Our target was an NlpC/P60 family protein from Paenibacillus: MKKTLKASLIAATMMVTSAGVMGAFPHPTEAAASTSTATKIVSTAKTYIGKVKYKYSTRDPQHLTFDCSSFTEFVFAKQGIDLPWGSKAQAKVGTFVSKANLKPGDLVFFSVGTPGRIDHVGVYVGNNQFISNTKSSGVVINPMNSGYWKNRYITGRRV

Our starting design was a 90-residue minibinder: MSEEFVEEVAEIVYKKVFGGEYLDKEKYEFRIYLNEEGGIAQVFAYEKGADEDNPLAYLNIHKIDDNKLIIDVYYENGTSEEIELFVEEQ

Co-folded model of the target and the binder:
Amino acid sequence: MKKTLKASLIAATMMVTSAGVMGAFPHPTEAAASTSTATKIVSTAKTYIGKVKYKYSTRDPQHLTFDCSSFTEFVFAKQGIDLPWGSKAQAKVGTFVSKANLKPGDLVFFSVGTPGRIDHVGVYVGNNQFISNTKSSGVVINPMNSGYWKNRYITGRRV
Amino acid sequence: MSEEFVEEVAEIVYKKVFGGEYLDKEKYEFRIYLNEEGGIAQVFAYEKGADEDNPLAYLNIHKIDDNKLIIDVYYENGTSEEIELFVEEQ
């Protein structure tokens, strides 16, 4: 049975994604709490740049060998946060965060081969950048708004 | 979300944001991807026959509840905007 779609736009939030424009306003209480845990997640992930081997379907902390989601699992576990293994499973954890509301420490999800399919996960680090374990480069920081990842972004999660 | 519903939403959003340019089926096509796991759909706008890596724009449609969608619009230049859309029937 066909249904007539009726839609009303009650509010539209226009976000210009130029770096720094909307991120200048602090929320002291939320920022302080989020900064402590989020700062540790981000700083921990950064300490593994150049030290991690990528291997598909692998979770081996003794040899620092992970896929994308087992790396995020490993990093979050150091802050007492248990993530499931698997980028699709991680995409269901916590609460949805729109692109405009991303904060450092949020999980970000992308496609790789098949458009629309969640195949990659990383940690947002601010300024339209994220850190993730990649097949080609290991743990690396990449832009979300240019290059390979620009047209692959799907969703974000705050745990 | 059904593909039919998602296409209707995309037509509304593309008409509002781009003035309806991408609705010309002689020149353009949508490629619709449904993510069953999270109430997420993506709608990419292409010139007909364009390479998969060269969309003109795309939407990330997130179903928040039965009547509320949050839609991120992504432009070719890497900028984006957020639209909140309320629907009466799905």

The site had two parts. The target's N-terminal stretch ran alongside the binder's fifth strand, with target L5 and L9 against the binder's helix. The binder's sheet also covered a patch formed by target F96, S98, K99, P115, G116 and K150 through T155. All the structures here were modeled, so every effect on binding is a prediction rather than a measurement.

We began with the binder mutation E82T, at a fifth-strand glutamate that hydrogen-bonded to target S98. Computed binding went up, and this candidate became the baseline, the design to beat and build on. The threonine rested against target S98 and hydrogen-bonded to the backbone of A100. Its short, strand-favoring side chain probably suited these close quarters.

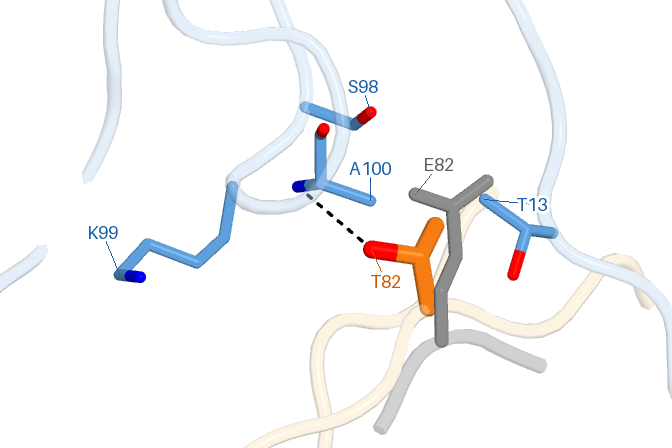
E82T is shown with the old side chain gray, the new one orange, and target T13, S98, K99 and A100 blue. These views use one predicted model apiece and draw its polar contacts as dashes; the description keeps to bonds found in a majority of the models.

The next candidate combined E8D, Y33W and E89Q, whose original residues touched target L5, the P115–G116 loop and K3, respectively. Computed binding held steady, so the baseline stayed. The binder shifted, its D8 and Q89 made no lasting contact, and the larger ring of W33 found only the same partners.

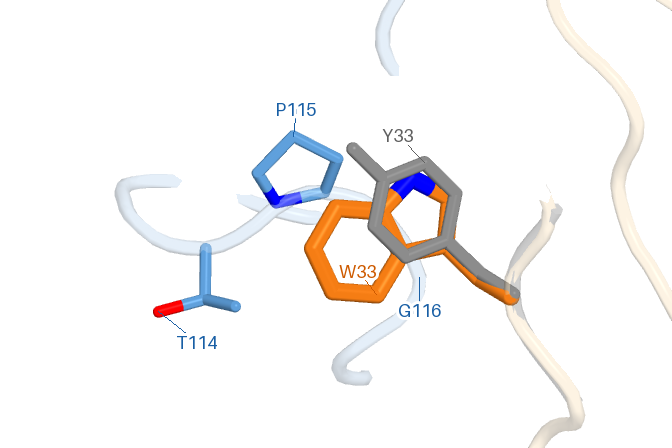
Y33W near target T114, P115 and G116, with the old binder overlaid on the new pose.

Then came E8R, V17F and Y58R. In the helix, E8 touched target L5 and V17 had no regular partner; on the third strand, Y58 touched target N151 and hydrogen-bonded to the backbone of K150 and Y153. Computed binding rose, and all three were kept. R8 lay against target L5 and the like-charged K2, F17 reached target L9, and R58 hydrogen-bonded to target N151 and the K150 backbone. Better hydrophobic cover or the new polar contact may have helped, but the mutations' effects could not be separated.

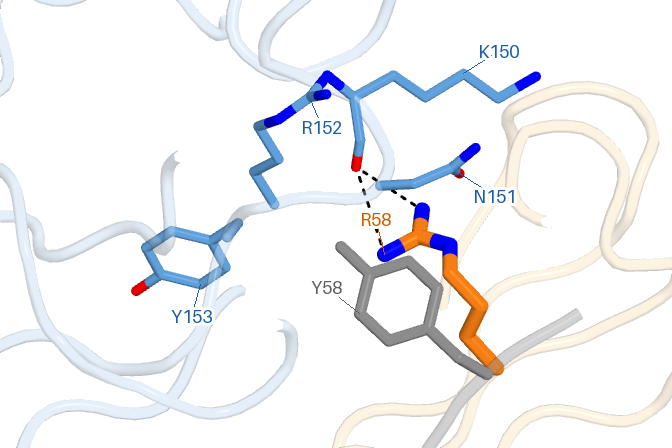
Y58R beside target K150, N151, R152 and Y153.

R58K, V87A and E88I changed that same arginine, a valine resting on target A7, and a glutamate whose backbone paired with target K6. Down went computed binding, and the candidate was dropped. In a shifted pose, K58 bonded only to the target's Y153 backbone, while A87 and I88 merely grazed target I10 through A12. The fifth strand seemed to have slipped out of register.

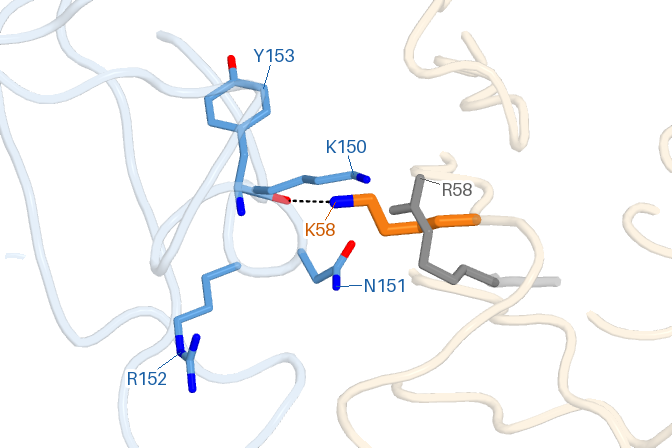
R58K beside target K150, N151, R152 and Y153.

E81D shortened a fifth-strand side chain that lay against target M14. Computed binding fell, so the glutamate stayed. Aspartate held no stable contact, and the backbone bond from binder S80 to target M15 disappeared. Glutamate's extra carbon may have helped secure this end of the pairing.

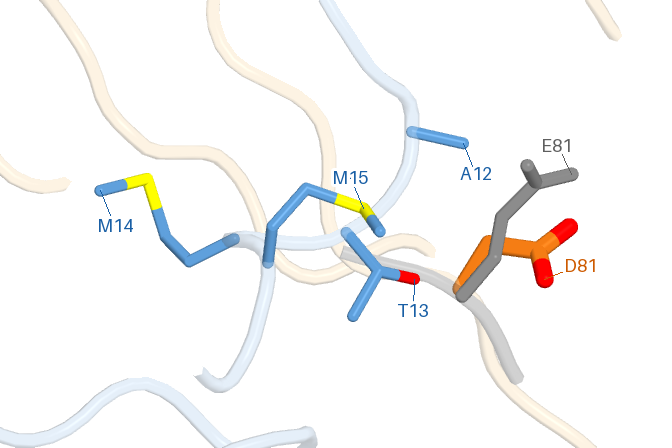
E81D alongside target A12 through M15.

Next were E37Q, S80F and E81M. E37 touched target K92, S80 paired with target M15, and E81 leaned on target M14. This candidate sent computed binding sharply down and was discarded. Q37 kept its partner, and both F80 and M81 touched more of the target, although binder T82 lost its packing against target S98. The contacts did not explain so large a drop.

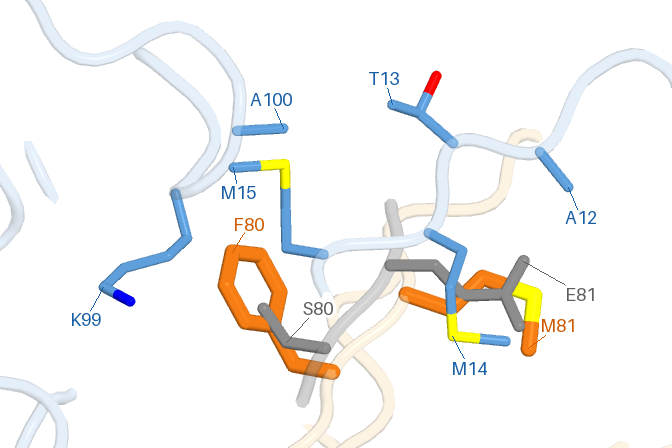
S80F and E81M among target A12 through M15, K99 and A100.

N60I replaced a third-strand asparagine that hydrogen-bonded to the backbone of target Y153 and I154. Computed binding dropped steeply, and N60 was retained. Isoleucine touched both residues, but its side chain cannot form hydrogen bonds, and binder Q42 also lost its bond to target Y153. Covering polar backbone groups without satisfying them was the likely cost.

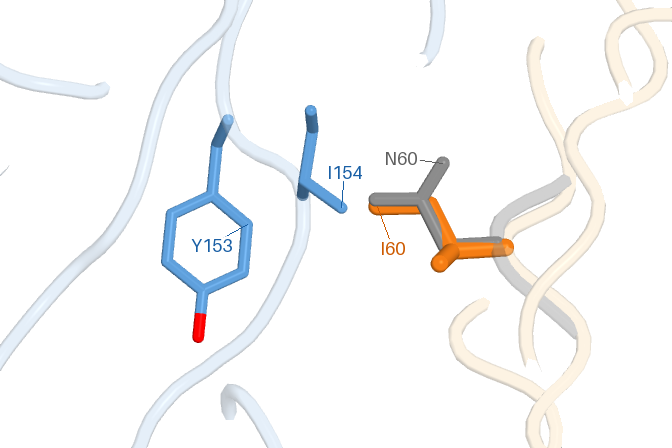
N60I facing target Y153 and I154.

E4Y altered a helix residue that only brushed target K2. The result was lower computed binding, leaving the baseline as it was. Tyrosine found no steady partner, and packing on target L5 and M14 by binder I12 and E81 was lost. Why such a peripheral mutation mattered was unclear.

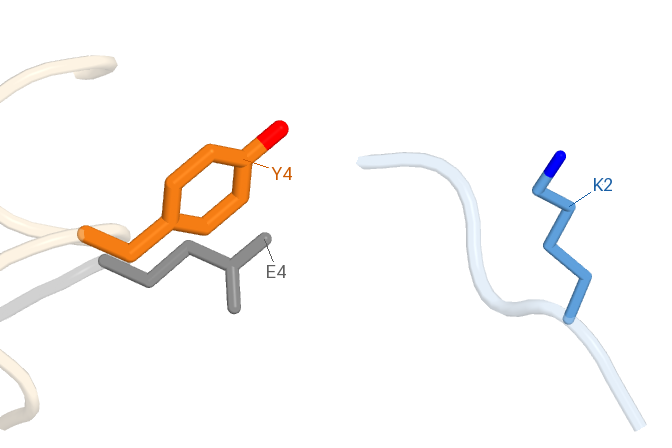
E4Y near target K2.

On the first strand, N35L replaced an asparagine hydrogen-bonded to the backbone of target G116. Computed binding went up, giving us a new baseline. Leucine settled against target G116, I118 and I154, and binder D53 formed a salt bridge with target R152. With two isoleucines within reach, hydrophobic packing was apparently worth more here than the hydrogen bond.

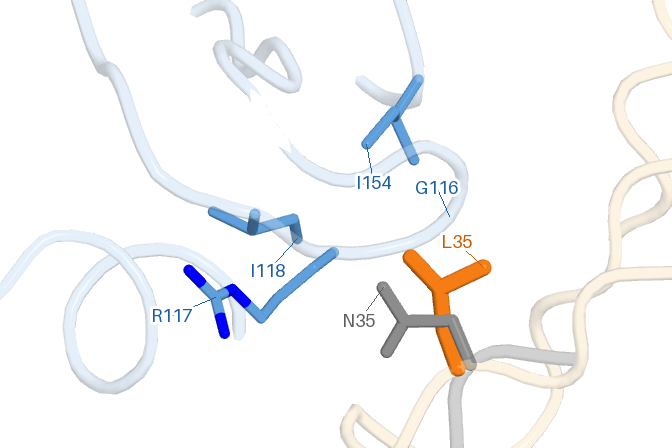
N35L among target G116, R117, I118 and I154.

Q42R, E84D and E88K arrived together. Q42 hydrogen-bonded to the backbone of target G116 and Y153, E84 paired with target I10 and A11, and E88 with target K6. Computed binding declined, and none was kept. R42 found new hydrogen bonds, but the pose moved and both fifth-strand positions lost their pairing. That disruption plausibly contributed, though no single mutation could be blamed.

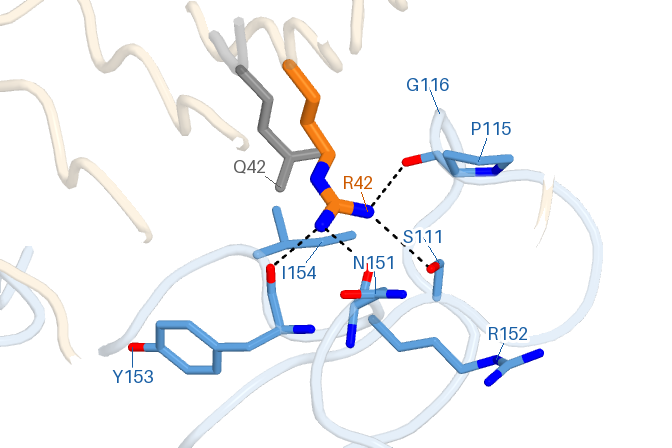
Q42R with target S111, P115, G116 and N151 through I154.

V9M lengthened a helix residue in glancing contact with target L5. Computed binding was essentially unchanged, and valine stayed. Methionine made no lasting target contact, suggesting that this position contributed little.

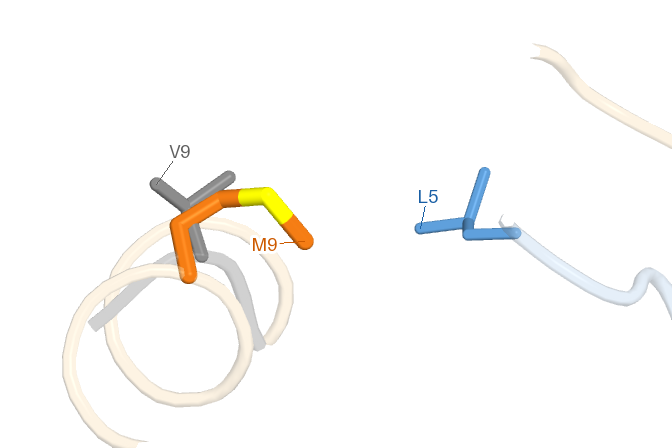
V9M near target L5.

T82P revisited the threonine that touched target S98, bonded to the A100 backbone and paired with T13. With proline, computed binding went down, so T82 remained. Backbone pairing moved to target A12, and the bond to target A100 vanished. Proline lacks both a backbone NH and a hydroxyl, which probably made it a poorer fit.

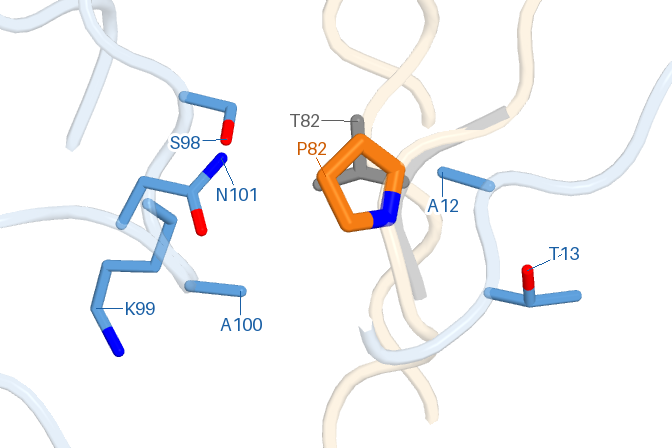
T82P between target A12–T13 and S98 through N101.

Y74E put an acid on the fourth strand, where tyrosine lay against target K99. Computed binding stayed level, as did our choice of baseline. Glutamate kept the contact and added a salt bridge, whose benefit may have been offset by the cost of shedding water or losing the ring.

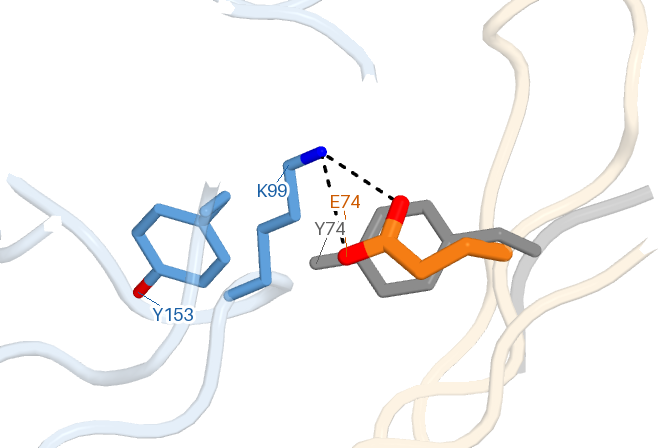
Y74E beside target K99 and Y153.

Another candidate carried E4V, Y33K and F44W. E4 had no steady partner, Y33 rested on target P115 and G116, and F44 skimmed target N151. A large fall in computed binding ruled it out. V4 remained unengaged, K33 kept only target G116, and W44 met target P115, while the salt bridge from binder D53 to target R152 broke. Rearranged packing around the proline was one possible cause.

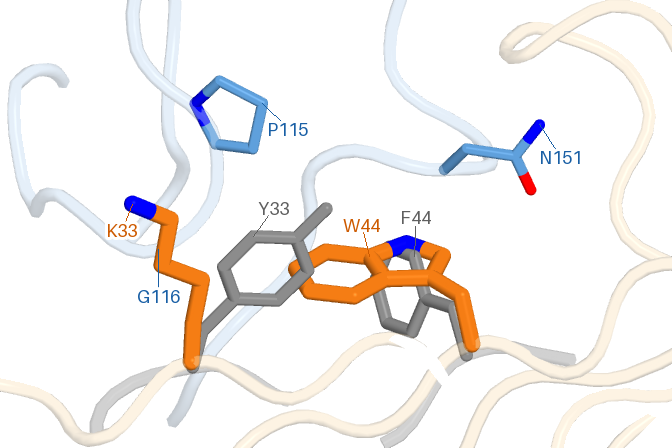
Y33K and F44W around target P115, G116 and N151.

E37S, Q42R and I70M followed. E37 touched target K88, K92 and I118, Q42 bridged the backbone of target G116 and Y153, and I70 sat on target F96. Computed binding went down, and the baseline stood. S37 lost nearly all contact, M70 kept its partner, and R42 bonded to the backbone of target P115, N151 and Y153. Both candidates carrying Q42R had now fallen short, which cast suspicion on it without isolating it.

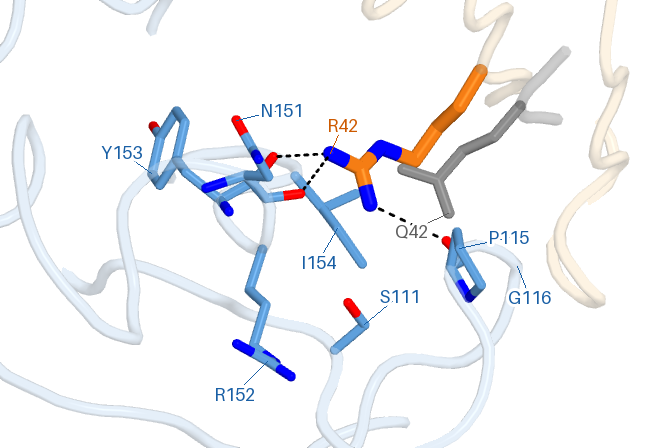
Q42R amid target S111, P115, G116 and N151 through I154.

Q90N trimmed the binder's C-terminal residue, which touched target T4 and K6 and paired with the T4 backbone. There was no real change in computed binding, and Q90 stayed. Asparagine kept the backbone bond but lost the packing, which therefore seemed dispensable.

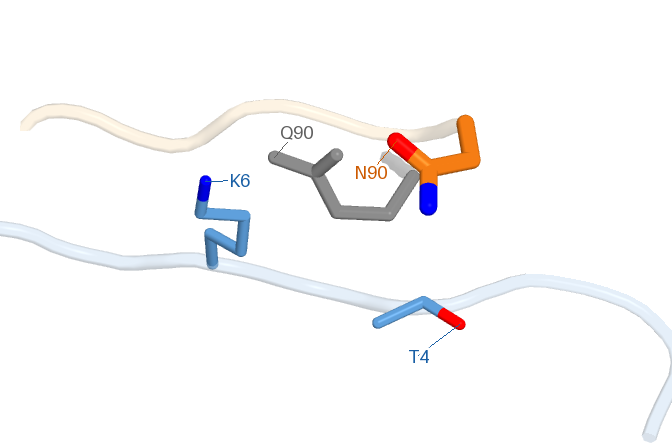
Q90N next to target T4 and K6.

E89D shortened a glutamate that lay against target K3 and formed a salt bridge with it. Computed binding remained about the same, and the mutation was not adopted. Aspartate kept the contact without the bridge, so that charge pair near the chain ends was probably worth little.

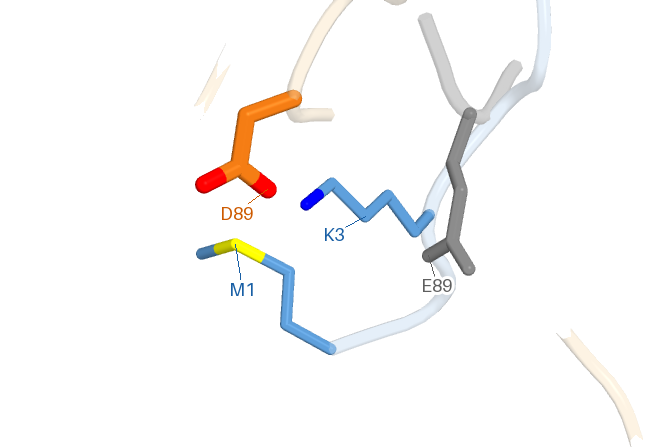
E89D near target M1 and K3, with the old binder overlaid on the new pose.

The best design overall carried E8R, V17F, N35L, Y58R and E82T. Its computed binding was far above that of the start, and its interface was predicted with confidence.

Here is its sequence: MSEEFVERVAEIVYKKFFGGEYLDKEKYEFRIYLLEEGGIAQVFAYEKGADEDNPLARLNIHKIDDNKLIIDVYYENGTSETIELFVEEQ

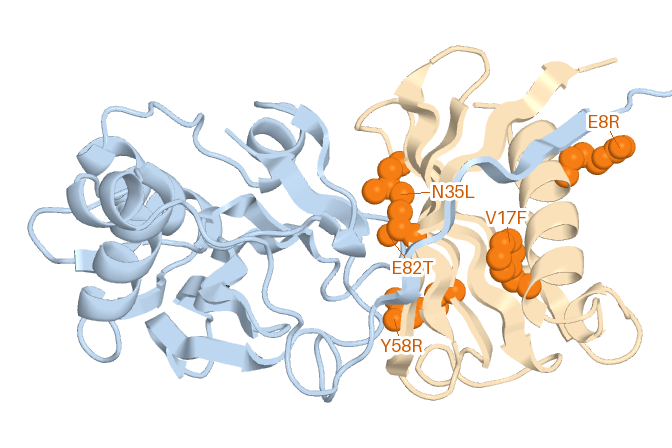
The whole final complex, with the target pale blue, the binder pale orange, and side chains that differ from the start as orange spheres.

So what did this target want from a binder? The predictions favored an unbroken backbone pairing between binder positions 80 through 90 and the target's N-terminal stretch, with glutamate at 81 and threonine at 82. Beside it, the best design covered target L5, A7 and L9 with hydrophobic side chains at 5, 12, 17, 83, 85 and 87.

Across the binder's sheet, the predictions favored a hydrophobic residue at 35, facing target I118 and I154, and a hydrogen-bonding amide at 60, facing target backbone. Arginines at 8 and 58 and phenylalanine at 17 were favored as a group. An aromatic ring at 33 and glutamine at 42 looked worth keeping, though that evidence came only from combined mutations.

The predictions argued against proline at 82, aspartate at 81, isoleucine at 60, tyrosine at 4 and, less certainly, bulky hydrophobic residues at 80 and 81 together. Gaining a salt bridge at 74 or losing one at 89 hardly moved computed binding. What seemed to matter more was preserving the strand pairing and matching each side chain to the polar or hydrophobic surface it faced.